# Mutating a minibinder against pyrimidine/purine nucleoside phosphorylase

The target is bacterial pyrimidine/purine nucleoside phosphorylase.

Target sequence: MISSNTYFDGNVKSLGYQSATGASTLGVMEAGTYEFATDKHETMNVIEGTMTVLLPESSNWKTFKAGESYQIEANKTFQVKVAEQTSYLCQYK

Starting binder: SLRELERIMRRMYRRYGLEGFDEAMRLVREGMRRGDKKLVYRVLREAFRKVDDEEDKEEVKEVLREFAREYPEFRKVIELVIVIVEGP

Predicted starting complex, target first:
């Protein structure tokens, strides 16, 4: 069954589902800065918008545009800053 | 409340076959007493990361949100735990 998820007082919302390659979430976030935690390895795909990301154990923010992706190891935290509403696909492994 | 958190943790430990509930609860109380946010995060994360039933997830999130209201200094910790429960 498709799940509906809400984070950060409604500022981030996603739909969870199972794909051929595993669990995925398709979501949208409001403008803001967020800290996320991982349980499993995640591939974050930017769909529309731009994410400025501080990856685990990095001191440098990196920018990812629509069509680009980045990965986060299991059991880490990372920060994401978006200047406008931004959509994404997160794939869990 | 802490009592509600303890009850939901005990139920999730039982339901998902986790071991060490008494120690986990001791660590939560110790972390709260010391203001140790990392310890509280670590214990709560382990308690809830395997929850996969949608009704269970909703109950856990409700208890966590109430806990965050009662203990504002742990609100950021609780937000991270909710991210763990809600995804994938």
């Amino acid at each position: 069954m498709i799940s509906s998820n809400t984070y950060f007082d409604g500022n981030v919302k996603s739909l969870g589902y199972q794909s051929a390659t595993g669990a995925s979430t398709l979501g949208v976030m409001e403008a803001g800065t967020y800290e996320f935690a991982t349980d499993k390895h995640e591939t974050m795909n930017v769909i529309e918008g731009t994410m400025t990301v501080l990856l685990p154990e990095s001191s440098n923010w990196k920018t990812f545009k629509a069509g680009e992706s980045y990965q986060i190891e299991a059991n880490k935290t990372f920060q994401v800053k978006v200047a406008e509403q931004t959509s994404y696909l997160c794939q869990y492994k | 409340s802490l009592r509600e958190l303890e009850r939901i943790m005990r139920r999730m430990y039982r339901r998902y076959g986790l071991e060490g509930f008494d120690e986990a609860m001791r660590l939560v109380r110790e972390g709260m007493r010391r203001g140790d946010k990392k310890l509280v995060y670590r214990v709560l994360r382990e308690a809830f990361r395997k929850v996969d039933d949608e009704e269970d997830k909703e109950e856990v999130k409700e208890v966590l949100r109430e806990f965050a209201r009662e203990y504002p200094e742990f609100r950021k910790v609780i937000e991270l735990v909710i991210v763990i429960v809600e995804g994938p």

All structures and binding outcomes here are computed predictions, untested by experiment.

## 1. Arg45→Leu, Leu80→Glu

This mutant is predicted to bind worse and cannot be placed reliably on the target. In the parent sequence, Arg45 hydrogen-bonds to the target's Thr38 backbone and Asn75 and pairs with its Asp39, while Leu80 lies against target Glu35, Phe36 and Ala37. Leucine cannot replace arginine's polar bonds, and glutamate probably repels Glu35.

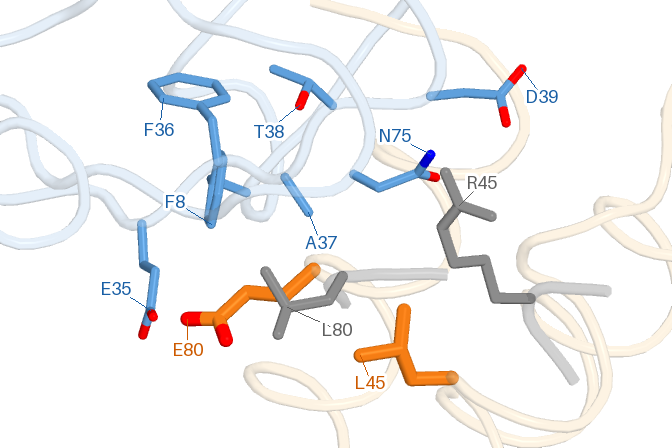
Leu80→Glu and Arg45→Leu, with old side chains gray, new ones orange, and target residues including Glu35, Phe36 and Asp39 blue. These views use one predicted model apiece and draw its polar contacts as dashes; the text counts only contacts that most of the models share.

## 2. Tyr41→Phe, Arg65→Ser

The pair is predicted to diminish binding. The original Tyr41 and Arg65 only graze target Ala37 and Thr6, respectively. Such light contacts do not explain the result, and the mutant has no trustworthy bound structure to inspect.

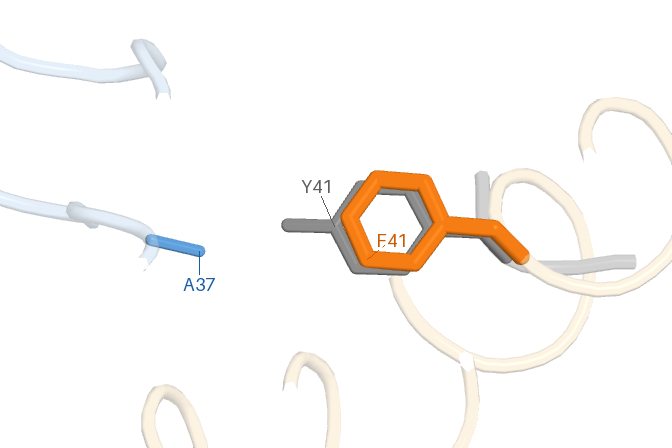
Tyr41→Phe with target Ala37.

## 3. Tyr41→Asp, Glu79→Arg, Glu86→Val, Gly87→Val

Together these give a predicted loss, with the binding mode unresolved. Arginine might relieve repulsion between binder Glu79 and target Asp9, but no net benefit appears. Glu86 runs along target Asn5, Thr6 and Tyr7, and consecutive branched valines could distort this part of the binder's tail.

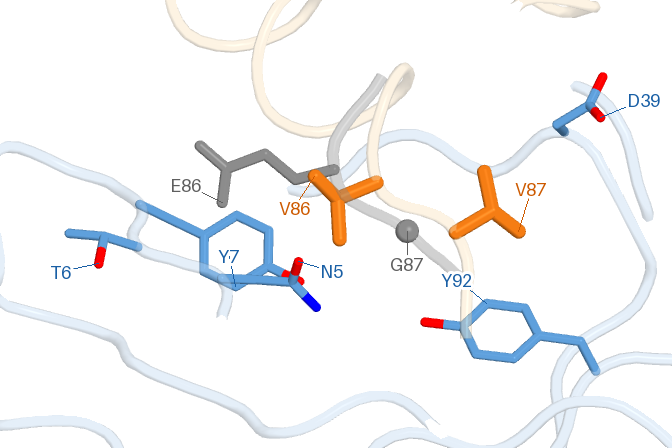
Glu86→Val and Gly87→Val overlaid on the parent pose, with target Asn5, Thr6, Tyr7 and Tyr92.

## 4. Leu80→Gln, Val83→Tyr

This mutant is a poorer predicted binder. Leu80 and Val83, on binder helix 5, cover a largely hydrophobic patch that includes target Tyr7, Phe8, Phe36 and Ala37. Glutamine may be too polar there, or tyrosine too large, though the mutant's placement is too uncertain to tell.

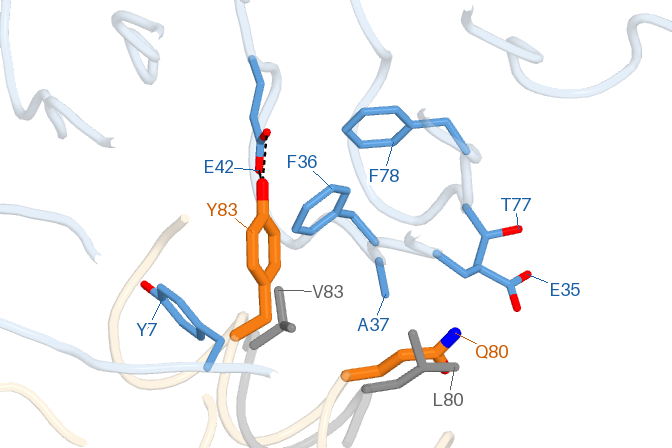
Val83→Tyr and Leu80→Gln with target Tyr7, Glu35, Phe36 and Ala37.

## 5. Arg49→Tyr, Arg65→Asn, Glu79→Met, Pro88→Val

The combination is computed to be unfavorable and yields no dependable complex. It removes the charge with which Arg49 forms a salt bridge to target Asp39, a plausible cost. It also replaces Glu79, which rests on target Phe8, and Pro88, which meets target Ala23 and Tyr92, so the cause remains open.

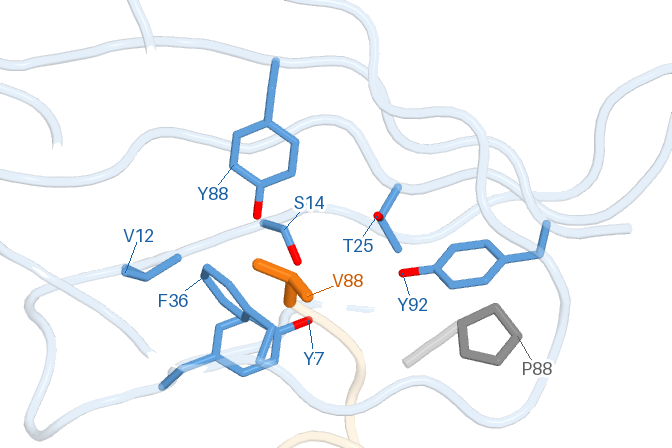
Pro88→Val overlaid on the parent pose, with target Tyr7, Phe36, Tyr88 and Tyr92.

## 6. Arg49→Lys, Glu54→Asp

These mutations are predicted to diminish binding, leaving no convincing pose. Both preserve charge, so geometry may matter: lysine lacks the flat guanidinium group that Arg49 offers target Asp39. Binder Glu54 only brushes target Ser3, but shortening it could also affect helix 4.

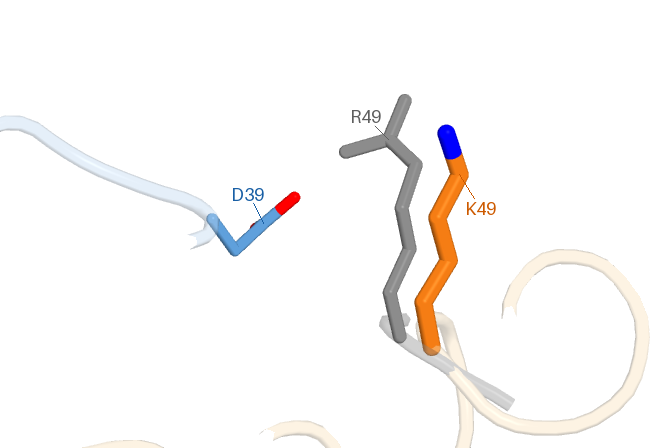
Arg49→Lys with target Asp39.

## 7. Arg45→Ser, Pro88→Phe

The mutant is predicted to bind worse, and its position on the target is uncertain. Serine is probably too short to reproduce Arg45's bonds to target Thr38, Asp39 and Asn75. Phenylalanine also replaces a compact, rigid residue beside target Tyr92 with a bulky one that may not fit.

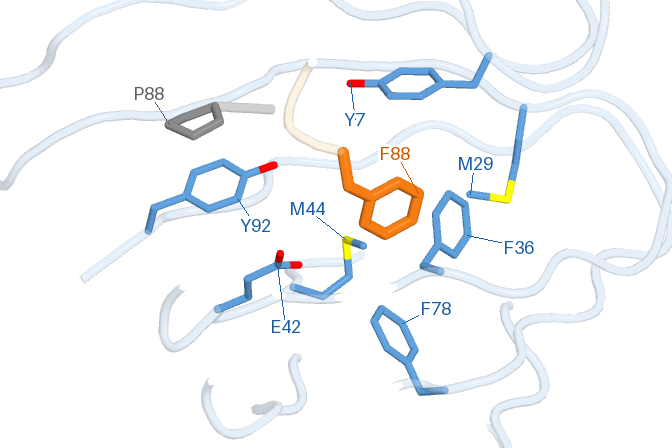
Pro88→Phe overlaid on the parent pose, with target Tyr7, Phe36, Phe78 and Tyr92.

## 8. Ile8→Val, Glu86→Gln

This pair is predicted to boost binding, and the mutant replaces the starting design as the parent sequence. Binder position 8, in helix 1, makes no lasting target contact before or after. Gln86 stays against target Asn5 and Tyr7, hydrogen-bonding to Asn5 but releasing Thr6.

The rest of the tail resettles. The backbones of Gly87 and Pro88 gain hydrogen bonds to target Tyr7 and Thr25, respectively, and Pro88 trades target Ala23 for Phe36. Removing the charge may let the tail sit better, although neither mutation is tested alone.

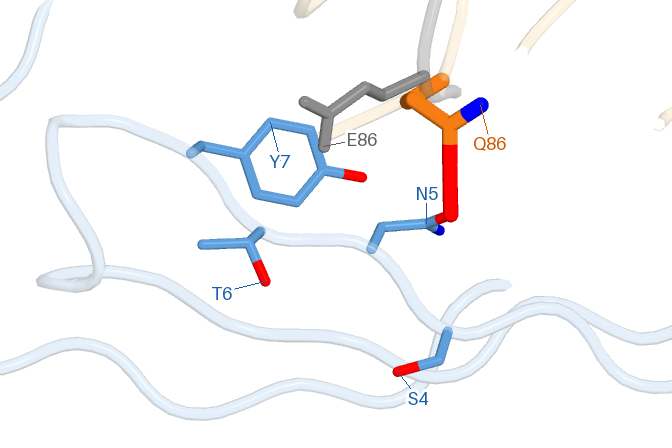
Glu86→Gln with target Ser4, Asn5, Thr6 and Tyr7.

## 9. Phe74→Trp, Gly87→Pro

The result is a large predicted gain, and both mutations are carried forward. Pro87 keeps the backbone hydrogen bond to target Tyr7 and adds contact with target Tyr92. Binder Ile82 and Pro88 now also meet Tyr7, Pro88 leaves target Glu42, and Val83 shifts from target Phe8 and Phe36 to Ala37.

Proline plausibly stiffens the tail while offering nonpolar surface to an aromatic neighbor. Position 74 has no persistent target contact with either side chain, but tryptophan could contribute through the binder's fold.

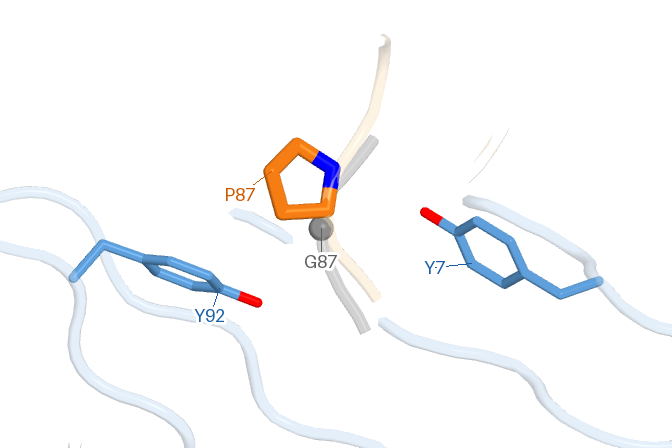
Gly87→Pro with target Tyr7 and Tyr92.

## 10. Val83→His, Gln86→Met

This mutant is predicted to bind far worse than the new parent sequence. Where valine touches only target Ala37, His83 adds contact with Phe36 and a hydrogen bond to the Ala37 backbone. Met86 retains the backbone bond to target Tyr7 but loses contact with Asn5. These modest changes do not explain so large a drop.

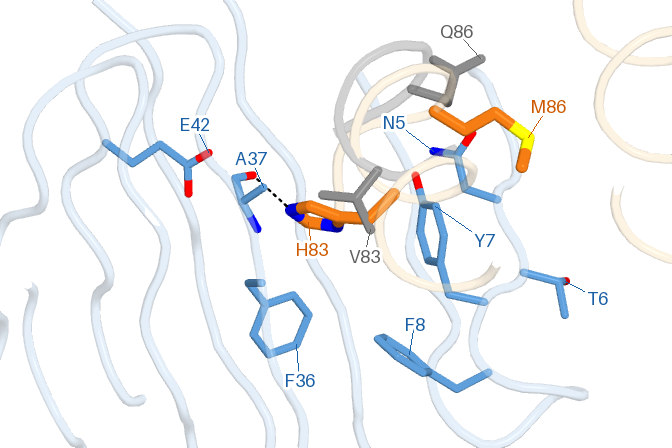
Val83→His and Gln86→Met with target Asn5, Tyr7, Phe36 and Ala37.

## 11. Lys61→Val, Glu79→Gln, Val83→Asn, Gln86→Asp

The set is computed to be strongly unfavorable, with no reliable docking. Asparagine puts a small polar group where Val83 meets target Ala37, and aspartate returns a negative charge to the tail near target Asn5. Either could hurt, as could the changes at Lys61 and Glu79, near target Asn5 and Phe8.

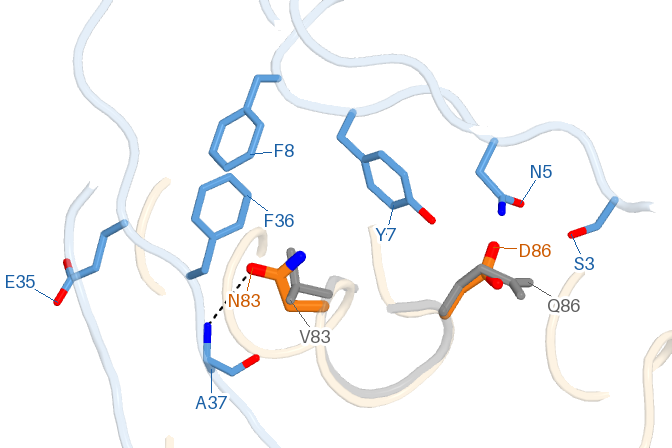
Val83→Asn and Gln86→Asp with target Asn5, Tyr7, Phe36 and Ala37.

## 12. Val83→Ile, Pro88→Ile

Predicted binding is essentially unchanged, so the parent sequence stays. Ile83 exchanges target Ala37 for Tyr7, Phe8 and Phe36. Ile88 reproduces proline's contacts with target Tyr7 and Phe36 and its backbone hydrogen bonds to target Ser14, Thr25 and Tyr88. Both sites appear to tolerate a somewhat larger aliphatic side chain.

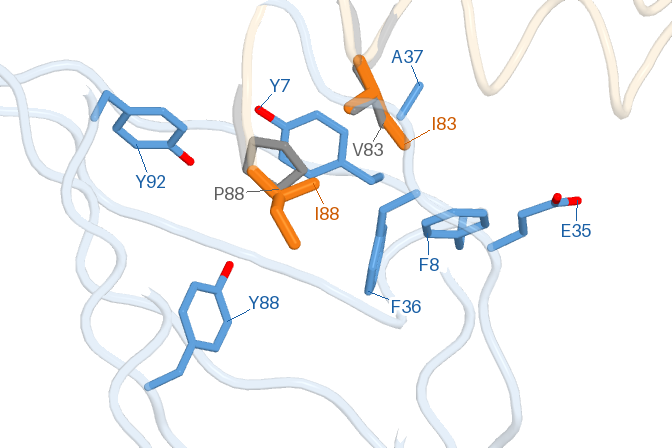
Pro88→Ile and Val83→Ile with target Tyr7, Phe8, Phe36 and Tyr88.

## 13. Leu80→Gln, Val83→Ser, Gln86→Asp, Pro88→Arg

This is a far poorer predicted binder, without a credible bound arrangement. The nonpolar side chains facing target Tyr7, Phe36 and Ala37 from positions 80, 83 and 88 become polar or charged, and position 86 turns acidic. Burying such groups probably costs more in lost hydration than this surface can repay.

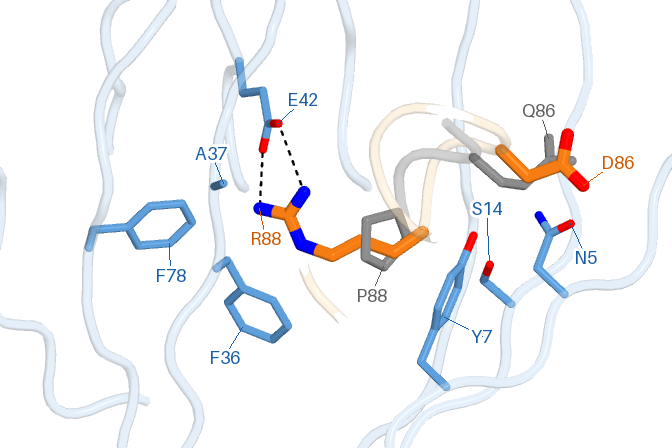
Pro88→Arg and Gln86→Asp with target Asn5, Tyr7, Ser14 and Phe36.

## 14. Tyr41→Phe, Gln86→Met

The pair produces a large predicted loss. Met86 preserves glutamine's contacts with target Asn5 and Tyr7, and Val83 gains target Phe36. On binder helix 3, however, Phe41 loosens from target Ala37, and Arg45 loses its bonds to target Thr38, Asp39 and Asn75. The tyrosine hydroxyl may help organize this region, which would fit mutant 2, but methionine's share is unknown.

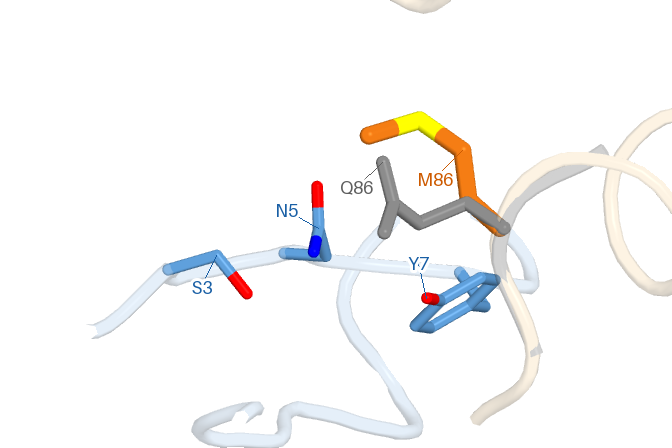
Gln86→Met with target Ser3, Asn5 and Tyr7.

## 15. Arg7→Glu, Lys61→Val, Val83→His, Gln86→Met

This mutant is predicted to bind better and becomes the parent sequence. His83 extends beyond valine's contact with target Ala37 to reach Tyr7, Phe8 and Phe36, and hydrogen-bonds to the Ala37 backbone. Met86 keeps only the backbone bond to target Tyr7, while Arg45 releases target Thr38.

Mutant 10 has the same histidine and methionine and fares badly, so Arg7→Glu, Lys61→Val or both make the difference. Neither new residue holds a target contact, and the old Lys61 merely skims target Asn5. Their effect is presumably indirect, perhaps through the binder's charge or helix packing.

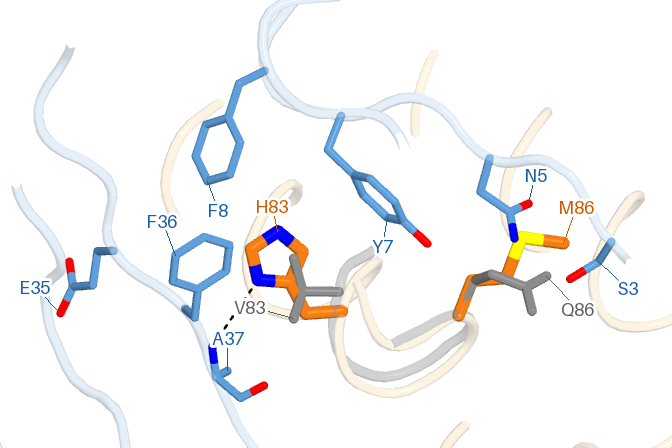
Val83→His and Gln86→Met with target Tyr7, Phe8, Phe36 and Ala37.

## 16. Arg45→Val, His83→Arg

These mutations are predicted to diminish binding sharply and are dropped. No well-defined complex emerges. Valine cannot maintain Arg45's hydrogen bond to target Asn75, and a long, charged arginine probably fits poorly where His83 nestles among target Tyr7, Phe8 and Phe36.

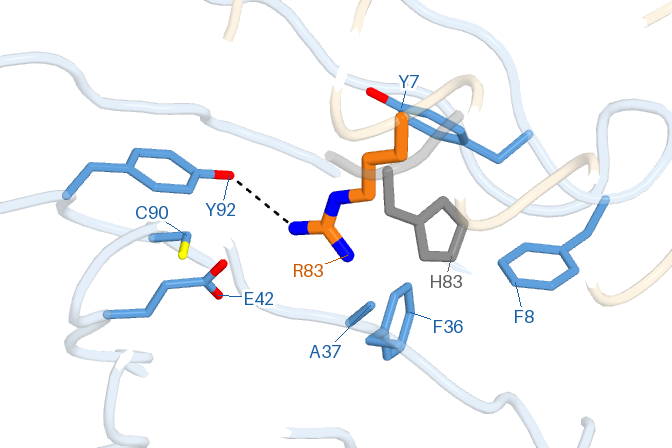
His83→Arg with target Tyr7, Phe8, Phe36 and Ala37.

## The final design and what the target favors

The best design is mutant 15, predicted to bind far better than the start, with a confidently modelled interface. It carries Arg7→Glu, Ile8→Val, Lys61→Val, Phe74→Trp, Val83→His, Glu86→Met (by way of glutamine) and Gly87→Pro.

Final sequence: SLRELEEVMRRMYRRYGLEGFDEAMRLVREGMRRGDKKLVYRVLREAFRKVDDEEDKEEVVEVLREFAREYPEWRKVIELVIHIVMPP

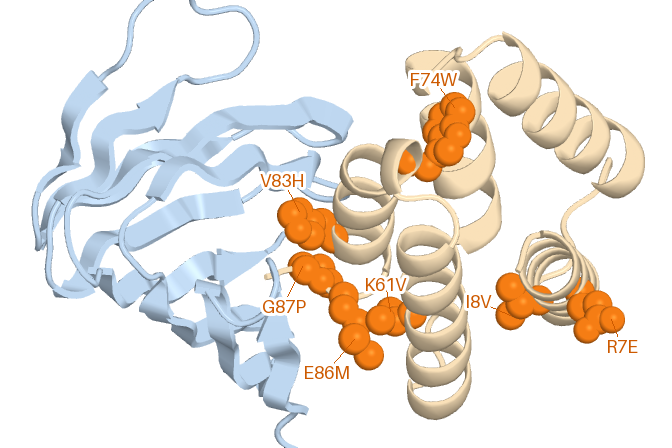
The final complex, with the target pale blue, the binder pale orange, and side chains that differ from the start as orange spheres.

The predictions favor a mostly nonpolar face on helix 5. Binder Leu80, Ile82, His83 and Ile84 cover target Tyr7, Phe8 and the stretch from Glu35 to Asp39. Position 83 accepts valine or isoleucine, while histidine succeeds only alongside the mutations at binder positions 7 and 61.

In the tail, they favor an uncharged residue at 86, proline at 87, and proline or isoleucine at 88. Here the backbone supplies the hydrogen bonds to target Tyr7, Ser14, Thr25 and Tyr88, while the prolines lie against target Tyr7, Phe36 and Tyr92.

Long polar side chains complete the modelled interface. Binder Arg49 and Lys76 form salt bridges with target Asp39 and Glu35, Arg45 bonds to target Asn75, and Arg65 and Glu79 reach the target backbone at Thr6 and Phe8.

The predictions argue against replacing binder Tyr41, Arg45 or Arg49, making position 80 polar, or introducing aspartate at 86 or arginine at 83 or 88. Every mutant combines mutations, so these preferences are inferences that may depend on the surrounding sequence.